# Fitting an antibody to Peptidase M4

The starting design was an antibody Fv, a pair of heavy-chain and light-chain variable domains, set against Peptidase M4 from Gammaproteobacteria. The target sequence may cover just one domain of that protein.

Target: MAHESEKDLSSQVLDWVAQGRVLPLDSLLQRYQGRLDGRLLDLEVEQEGDRIIYELEILRQNGQVIEIKLDAATGEWLTDEGH

Starting design: VH: DVQLQESGPSLVKPSQTLSLTCSVTGDSVTNNVISWIRKFPGNRLEYMGYVADNGNPYYNPSLKSRISITRDTSKNQYYLDLNSVTTEDTATYYCANVDLDYWGQGTLVTVSA VL: DIVLTQSPATLSVTPGNSVSLSCRASQSIISLLHWYQQKSHESPRLLIKYSTILMSGIPSRFSGSGSGTDFTLSINSVETEDFGMYFCQQSRSRLVTFGGGTKLEIK

Residues are numbered sequentially along each chain, not by an antibody convention. All structures and binding outcomes here came from computer prediction, with nothing measured in the laboratory.

The light chain covered a hydrophobic patch, with I30, L32 and Y50 against the target's V13, L25, L29 and L40. Nearby, light-chain R92 and R94 paired with the target's acidic D42 and E57. The heavy chain met the target's G38, R39 and the stretch from L59 to G63.

Each candidate was built on the baseline, meaning the best design so far, and compared with it.

## Heavy-chain V98Q, light-chain R92L and R94M

Heavy-chain V98, in CDR-H3, rested against the target's G38, L59 and Q61. In CDR-L3, R92 and R94 formed the salt bridges to D42 and E57, and also touched S10 and L41.

This candidate scored far below the baseline, and the model could not place it reliably. Removing both positive charges opposite an acidic surface may have been costly, though the glutamine could also have contributed.

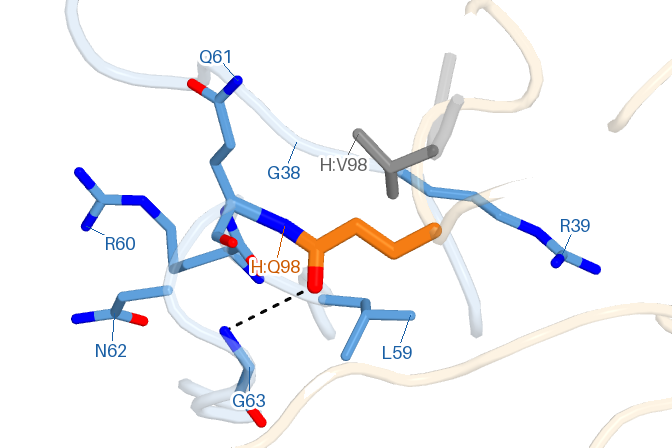
Heavy-chain V98Q near the target's G38, L59 and Q61, with the old side chain gray, the new one orange and target residues blue. The close-ups each come from a single predicted structure, whose polar contacts are dashed; the text counts only contacts that most of the models share.

## Heavy-chain D53N, light-chain I30L

Heavy-chain D53, in CDR-H2, had no lasting target contact, while light-chain I30, in CDR-L1, lay against the target's V13 and L25.

Predicted binding was essentially unchanged, so the baseline stayed. N53 hydrogen-bonded to the target's N62 backbone, and L30 additionally reached L43. A similar aliphatic side chain seemed acceptable here, but extra contacts brought no clear gain.

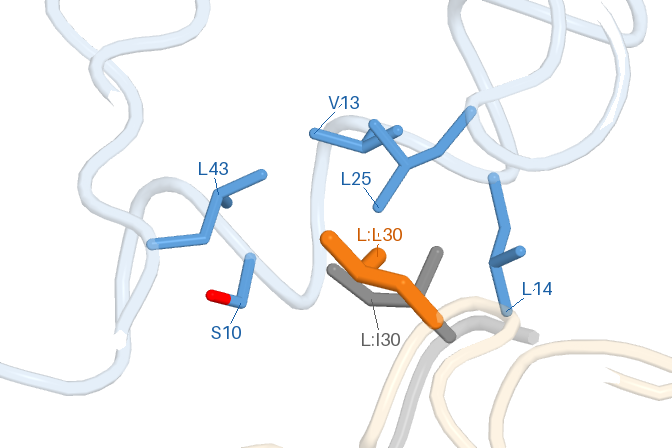
Light-chain I30L beside the target's V13, L25 and L43.

## Light-chain L33V and S91A

L33, in CDR-L1, made no persistent contact, and S91, in CDR-L3, only grazed the target's L40.

The pair scored far above the baseline and was carried forward. Neither new residue gained a contact, but light-chain L32 now met the target's L43, and light-chain R94 gained a backbone hydrogen bond with R39. The smaller side chains may have let the loops settle differently, an indirect effect that cannot be assigned to either alone.

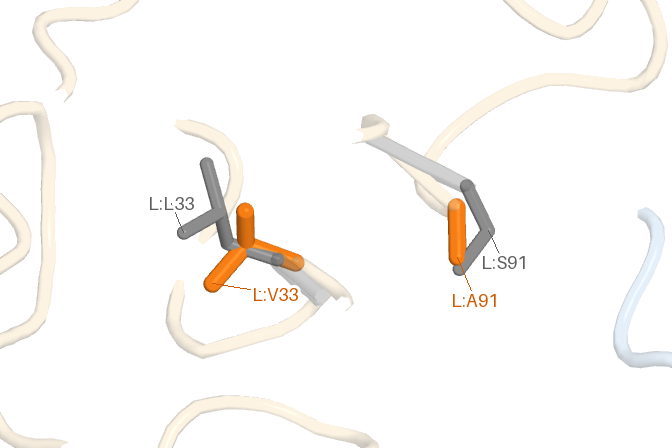
Light-chain S91A and L33V, with no target residue close enough to draw.

## Heavy-chain D53N and V98N, light-chain R92K

Heavy-chain D53 still lacked a steady partner, and V98 leaned on the target's G38, L59 and Q61. Light-chain R92 paired with D42 and bonded to the L43 backbone.

These edits were predicted to improve binding, and all three entered the baseline. N98 hydrogen-bonded to the target's R39, Q61 and L59 backbone, suggesting that a short amide suited polar groups that valine's side chain could not satisfy. K92 formed its salt bridge with D8 instead, bonded to S10 and held the L43 backbone. N53 made no steady contact. Credit remained shared.

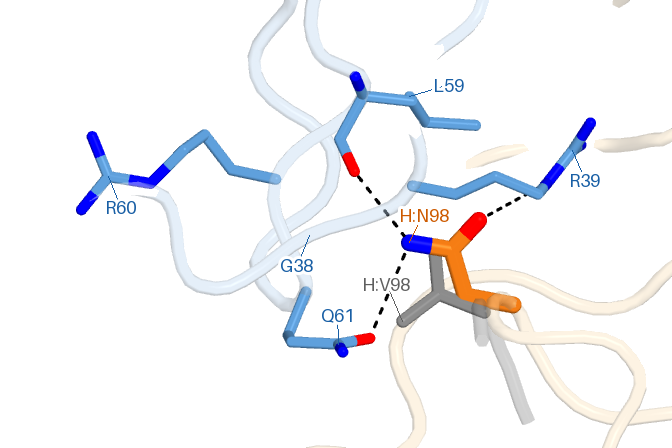
Heavy-chain V98N among the target's R39, L59 and Q61.

## Light-chain I30N and L32M

Both positions faced the target's hydrophobic patch, I30 touching S10, V13 and L25, and L32 touching L25, L40 and L43.

The result fell far below the baseline. N30 gave up isoleucine's contacts and touched only L43, while M32 kept leucine's and added L29. A polar amide was probably a poor cover for this greasy surface, although methionine may have shared the blame.

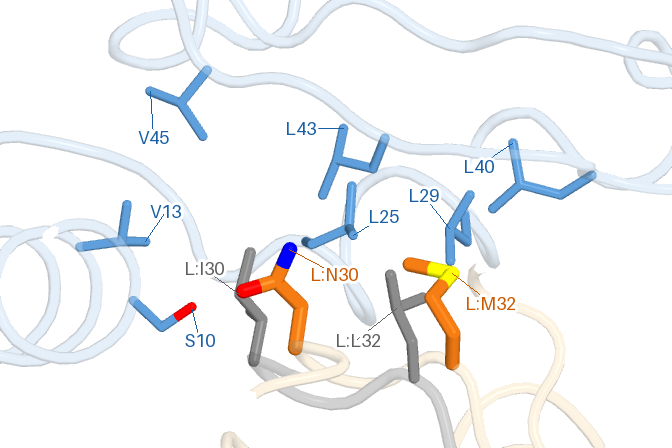
Light-chain I30N and L32M facing the target's V13, L25, L40 and L43.

## Heavy-chain N98Y, light-chain L32F

Heavy-chain N98 held its hydrogen bonds to the target's R39, L59 and Q61. Light-chain L32 sat against L25, L40 and L43.

Together, the aromatics were predicted to impair binding severely. Y98 lay against G38 and Q61, keeping only the backbone bond to R39, and neighboring heavy-chain D99 lost its bond to Q61. F32 added L29. The dismantled polar network offered the clearest explanation, though crowding by phenylalanine was also possible.

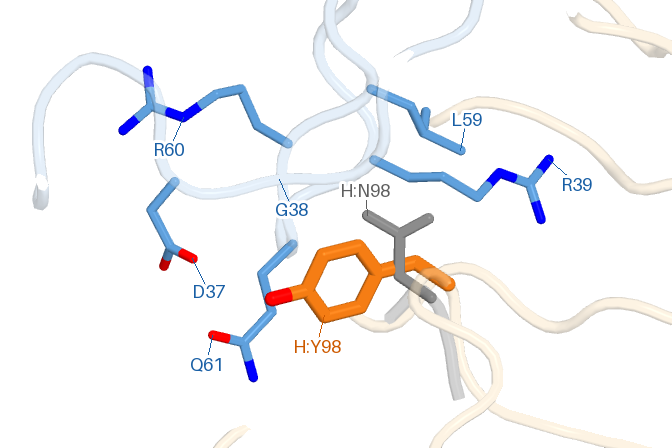
Heavy-chain N98Y near the target's G38, R39 and Q61.

## Light-chain S31K and Y50V

S31, in CDR-L1, touched the target's D26, and Y50, in CDR-L2, rested on L29.

This combination scored well below the baseline, by a large margin. K31 made a salt bridge with D26, and V50 touched D26 and L29, but heavy-chain N98 and light-chain K92 each lost a hydrogen bond. An exposed salt bridge perhaps could not compensate for a missing ring and disturbed contacts elsewhere.

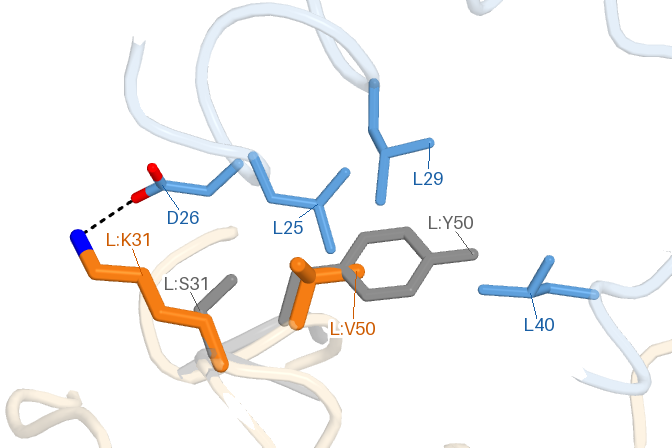
Light-chain Y50V and S31K beside the target's D26 and L29.

## Light-chain I30W, L32M and S93M

I30 and L32 covered the patch around the target's L25, while S93, in CDR-L3, merely brushed L41 and D42.

Predicted binding was greatly impaired. W30 reached as far as V45 and Y54, but M32 lacked leucine's contacts with L40 and L43, and light-chain K92 lost its salt bridge to D8. M93 remained peripheral. The bulky tryptophan may have pushed its neighbors out of position.

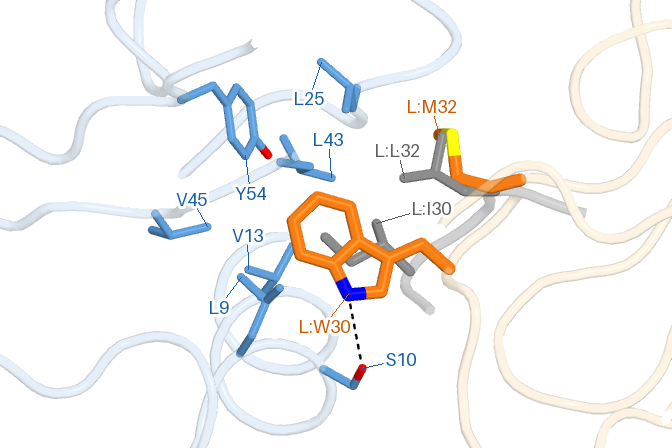
Light-chain I30W and L32M with the target's V13, L25, L43 and Y54.

## Heavy-chain V33I and N54D

V33, in CDR-H1, touched the target's L59. N54, in CDR-H2, hydrogen-bonded to the G63 backbone.

The candidate scored about level with the baseline and was not kept. I33 extended to Q61 and G63, while D54 lost its contact, as might be expected when the side chain's hydrogen-bond donor is removed. Either both changes were minor or they offset each other.

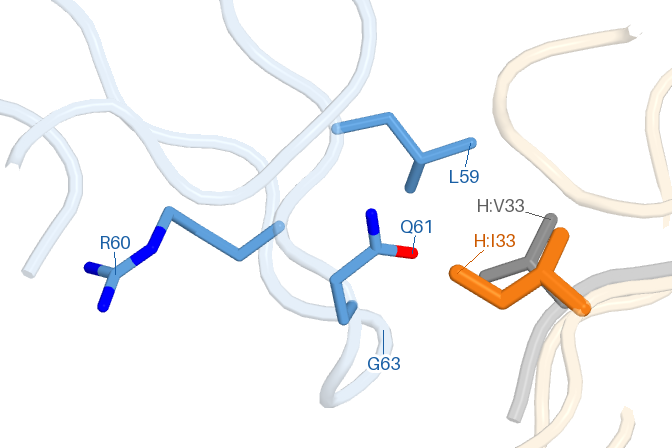
Heavy-chain V33I beside the target's L59, Q61 and G63.

## Heavy-chain Y50K, light-chain S28D

Heavy-chain Y50, in CDR-H2, lay against the target's L59. Light-chain S28, in CDR-L1, bonded to the S10 backbone.

The edits scored far below the baseline and left no dependable binding arrangement. Lysine would put a charge by L59 and the positive R39, while aspartate could not donate serine's hydrogen bond. Either might have been responsible.

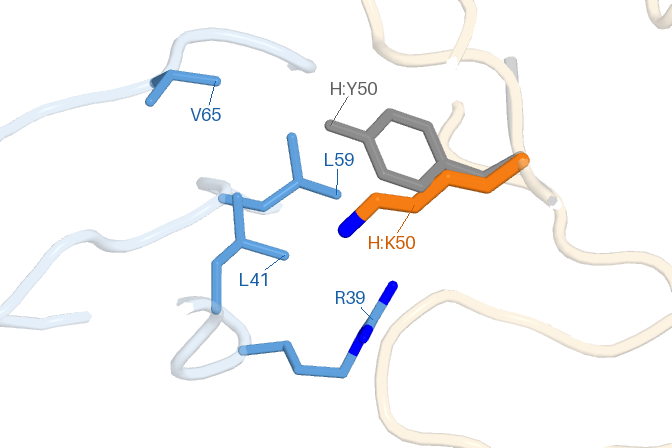
Heavy-chain Y50K, laid onto the earlier design's pose, near the target's R39 and L59.

## Heavy-chain D99G, light-chain R94Q

Heavy-chain D99, in CDR-H3, bonded to the target's Q61. Light-chain R94 paired with E57 and made a backbone bond to L41.

The changes were predicted to impair binding. Q94 kept the backbone bond but lost the salt bridge, and G99 only skimmed R39. Losing those polar side-chain interactions plausibly explained the decline.

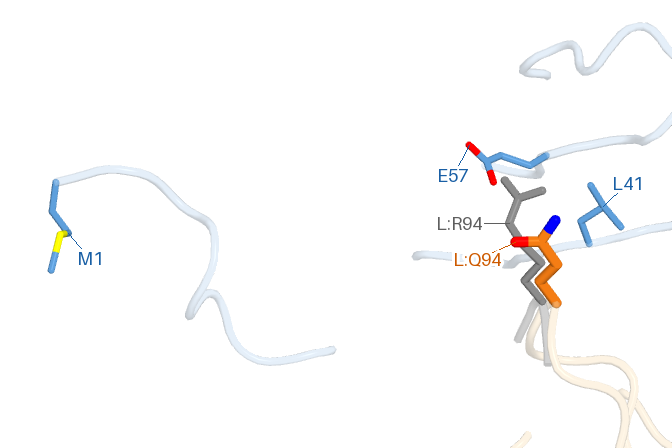
Light-chain R94Q near the target's L41 and E57.

## Light-chain Y50F and S93D

Y50 rested on the target's L29, and S93 sat at the fringe of L41 and D42.

Predicted binding hardly moved, and the baseline stood. F50 preserved the L29 contact, suggesting that the hydroxyl was dispensable. D93 put a negative charge near D42 with no evident net penalty.

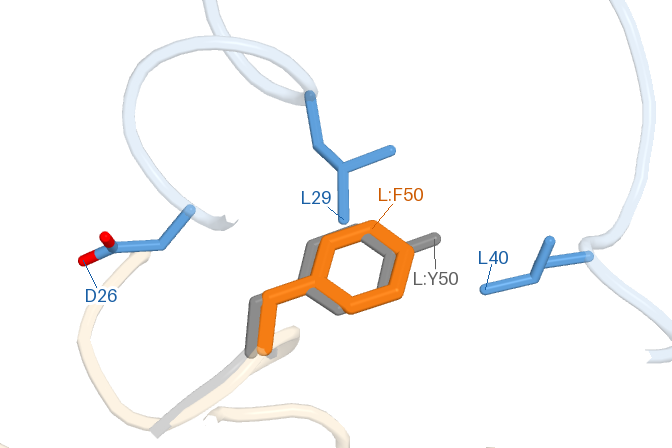
Light-chain Y50F beside the target's D26, L29 and L40.

## Heavy-chain V33F, light-chain I30Y

Heavy-chain V33 touched the target's L59, and light-chain I30 touched S10, V13 and L25.

This candidate landed far below the baseline. F33 reached R39, while heavy-chain N98 lost its bonds to that residue. Y30 gained L43 and V45 but left L25. Both rings may have been too large for their surroundings.

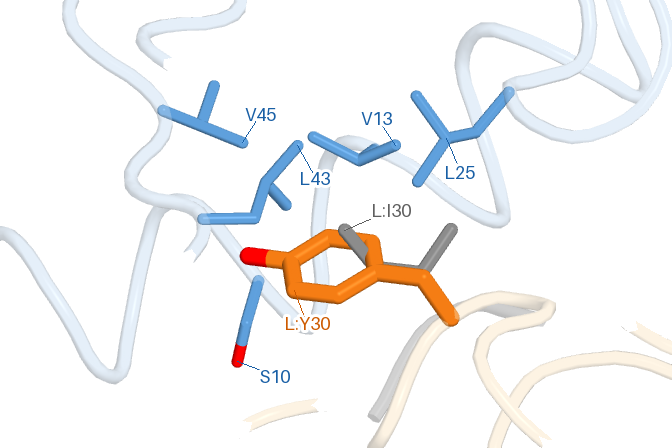
Light-chain I30Y among the target's V13, L25, L43 and V45.

## Heavy-chain N98F and D99N, light-chain I29L

Heavy-chain N98 bonded to the target's R39, L59 and Q61, and D99 to Q61. Light-chain I29, in CDR-L1, had no regular contact.

A large loss of binding was predicted. Like tyrosine before it, F98 touched G38 and Q61 and retained only the backbone bond to R39. N99 made no bond to Q61, and light-chain L29 stayed out of contact. Again, a ring seemed unable to replace asparagine's hydrogen bonds.

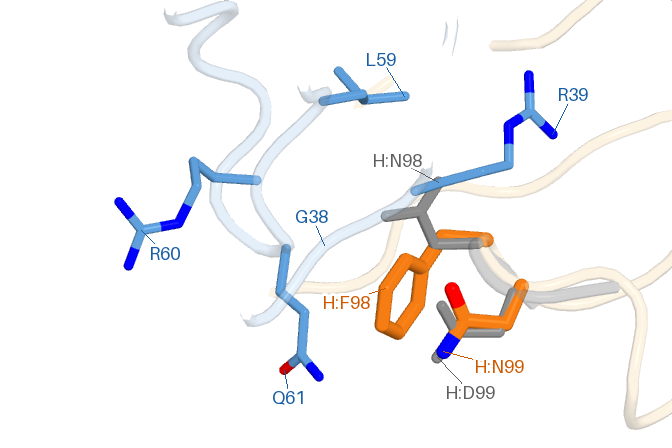
Heavy-chain N98F and D99N near the target's G38, R39 and Q61.

## Heavy-chain D99S, light-chain L32R

Heavy-chain D99 held the target's Q61, while light-chain L32 nestled among L25, L40 and L43.

The pair scored far below the baseline. S99 lost the hydrogen bond. R32 touched the same leucines, but placing a charge among them was probably costly, and light-chain S28 and K92 lost bonds to the target's backbone.

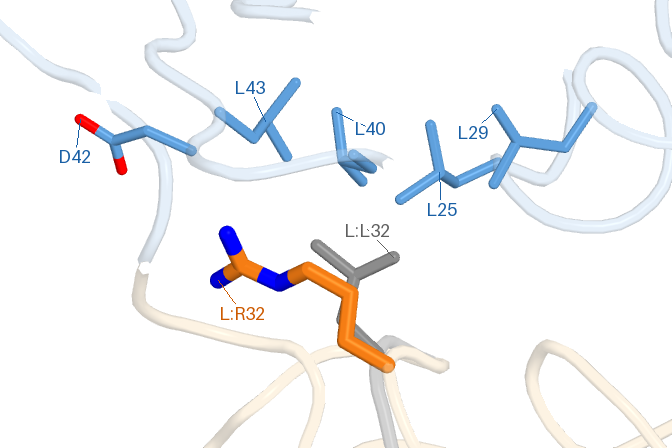
Light-chain L32R among the target's L25, L40 and L43.

## Heavy-chain N32H and D99N

N32, in CDR-H1, lightly touched the target's Q61 and N62, and D99 bonded to Q61.

Here predicted binding held steady, leaving the baseline in place. H32 had no consistent contact, and N99 kept the Q61 bond. The charge at position 99 therefore seemed unnecessary, which made D99N a less likely cause of the earlier loss alongside N98F.

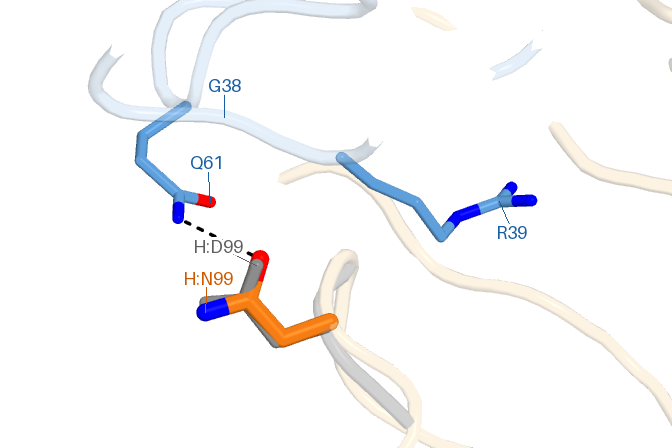
Heavy-chain D99N beside the target's G38, R39 and Q61.

## Heavy-chain L100E, light-chain I30V

Heavy-chain L100, in CDR-H3, lay against the target's R39. Light-chain I30 met S10, V13 and L25.

This candidate scored above the baseline and replaced it. E100 stayed against R39, where opposite charges might help, although no salt bridge appeared. V30 kept isoleucine's contacts and added L43, and light-chain S31 gained a bond to the D26 backbone. Valine perhaps let the loop sit closer, but neither edit was tested alone.

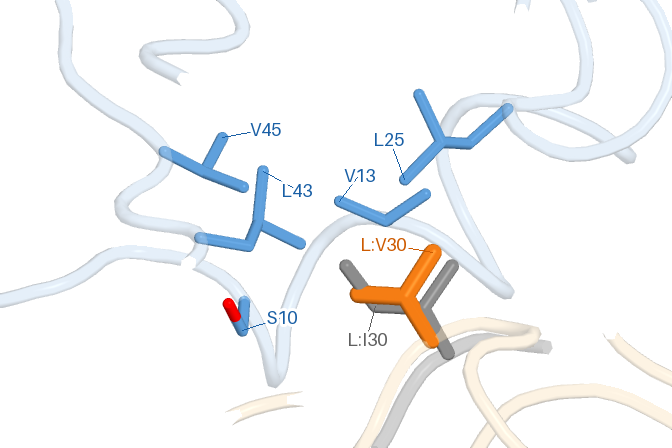
Light-chain I30V against the target's S10, V13, L25 and L43.

## What this target wants from a binder

That last candidate was the best overall, scoring far above the start with a confidently modelled interface. It carried heavy-chain D53N, V98N and L100E, and light-chain I30V, L33V, S91A and R92K.

Final design: VH: DVQLQESGPSLVKPSQTLSLTCSVTGDSVTNNVISWIRKFPGNRLEYMGYVANNGNPYYNPSLKSRISITRDTSKNQYYLDLNSVTTEDTATYYCANNDEDYWGQGTLVTVSA VL: DIVLTQSPATLSVTPGNSVSLSCRASQSIVSLVHWYQQKSHESPRLLIKYSTILMSGIPSRFSGSGSGTDFTLSINSVETEDFGMYFCQQAKSRLVTFGGGTKLEIK

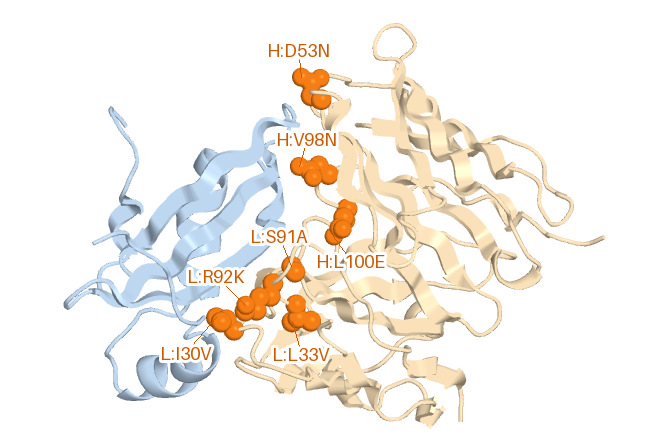
The whole final complex, with the target pale blue, the binder pale orange and side chains that differ from the start as orange spheres.

Although edits always came in groups, the predictions favored a consistent pattern. The target's hydrophobic patch preferred modest aliphatic side chains at light-chain 30 and 32, with an aromatic at light-chain 50 over L29. Smaller residues at light-chain 33 and 91 helped as a pair. Positive charges at light-chain 92 and 94 suited the target's acidic D8, D42 and E57.

Around the target's R39, L59 and Q61, the predictions favored asparagine at heavy-chain 98, a hydrogen-bonding aspartate or asparagine at 99, and possibly glutamate at 100. Valine or isoleucine at heavy-chain 33 and tyrosine at 50 covered L59.

The predictions argued against rings at heavy-chain 33 and 98 or light-chain 30 and 32, against polar or charged replacements at those two light-chain positions, and against stripping the CDR-L3 charges. Added contacts counted for little when they came at the expense of existing hydrogen bonds.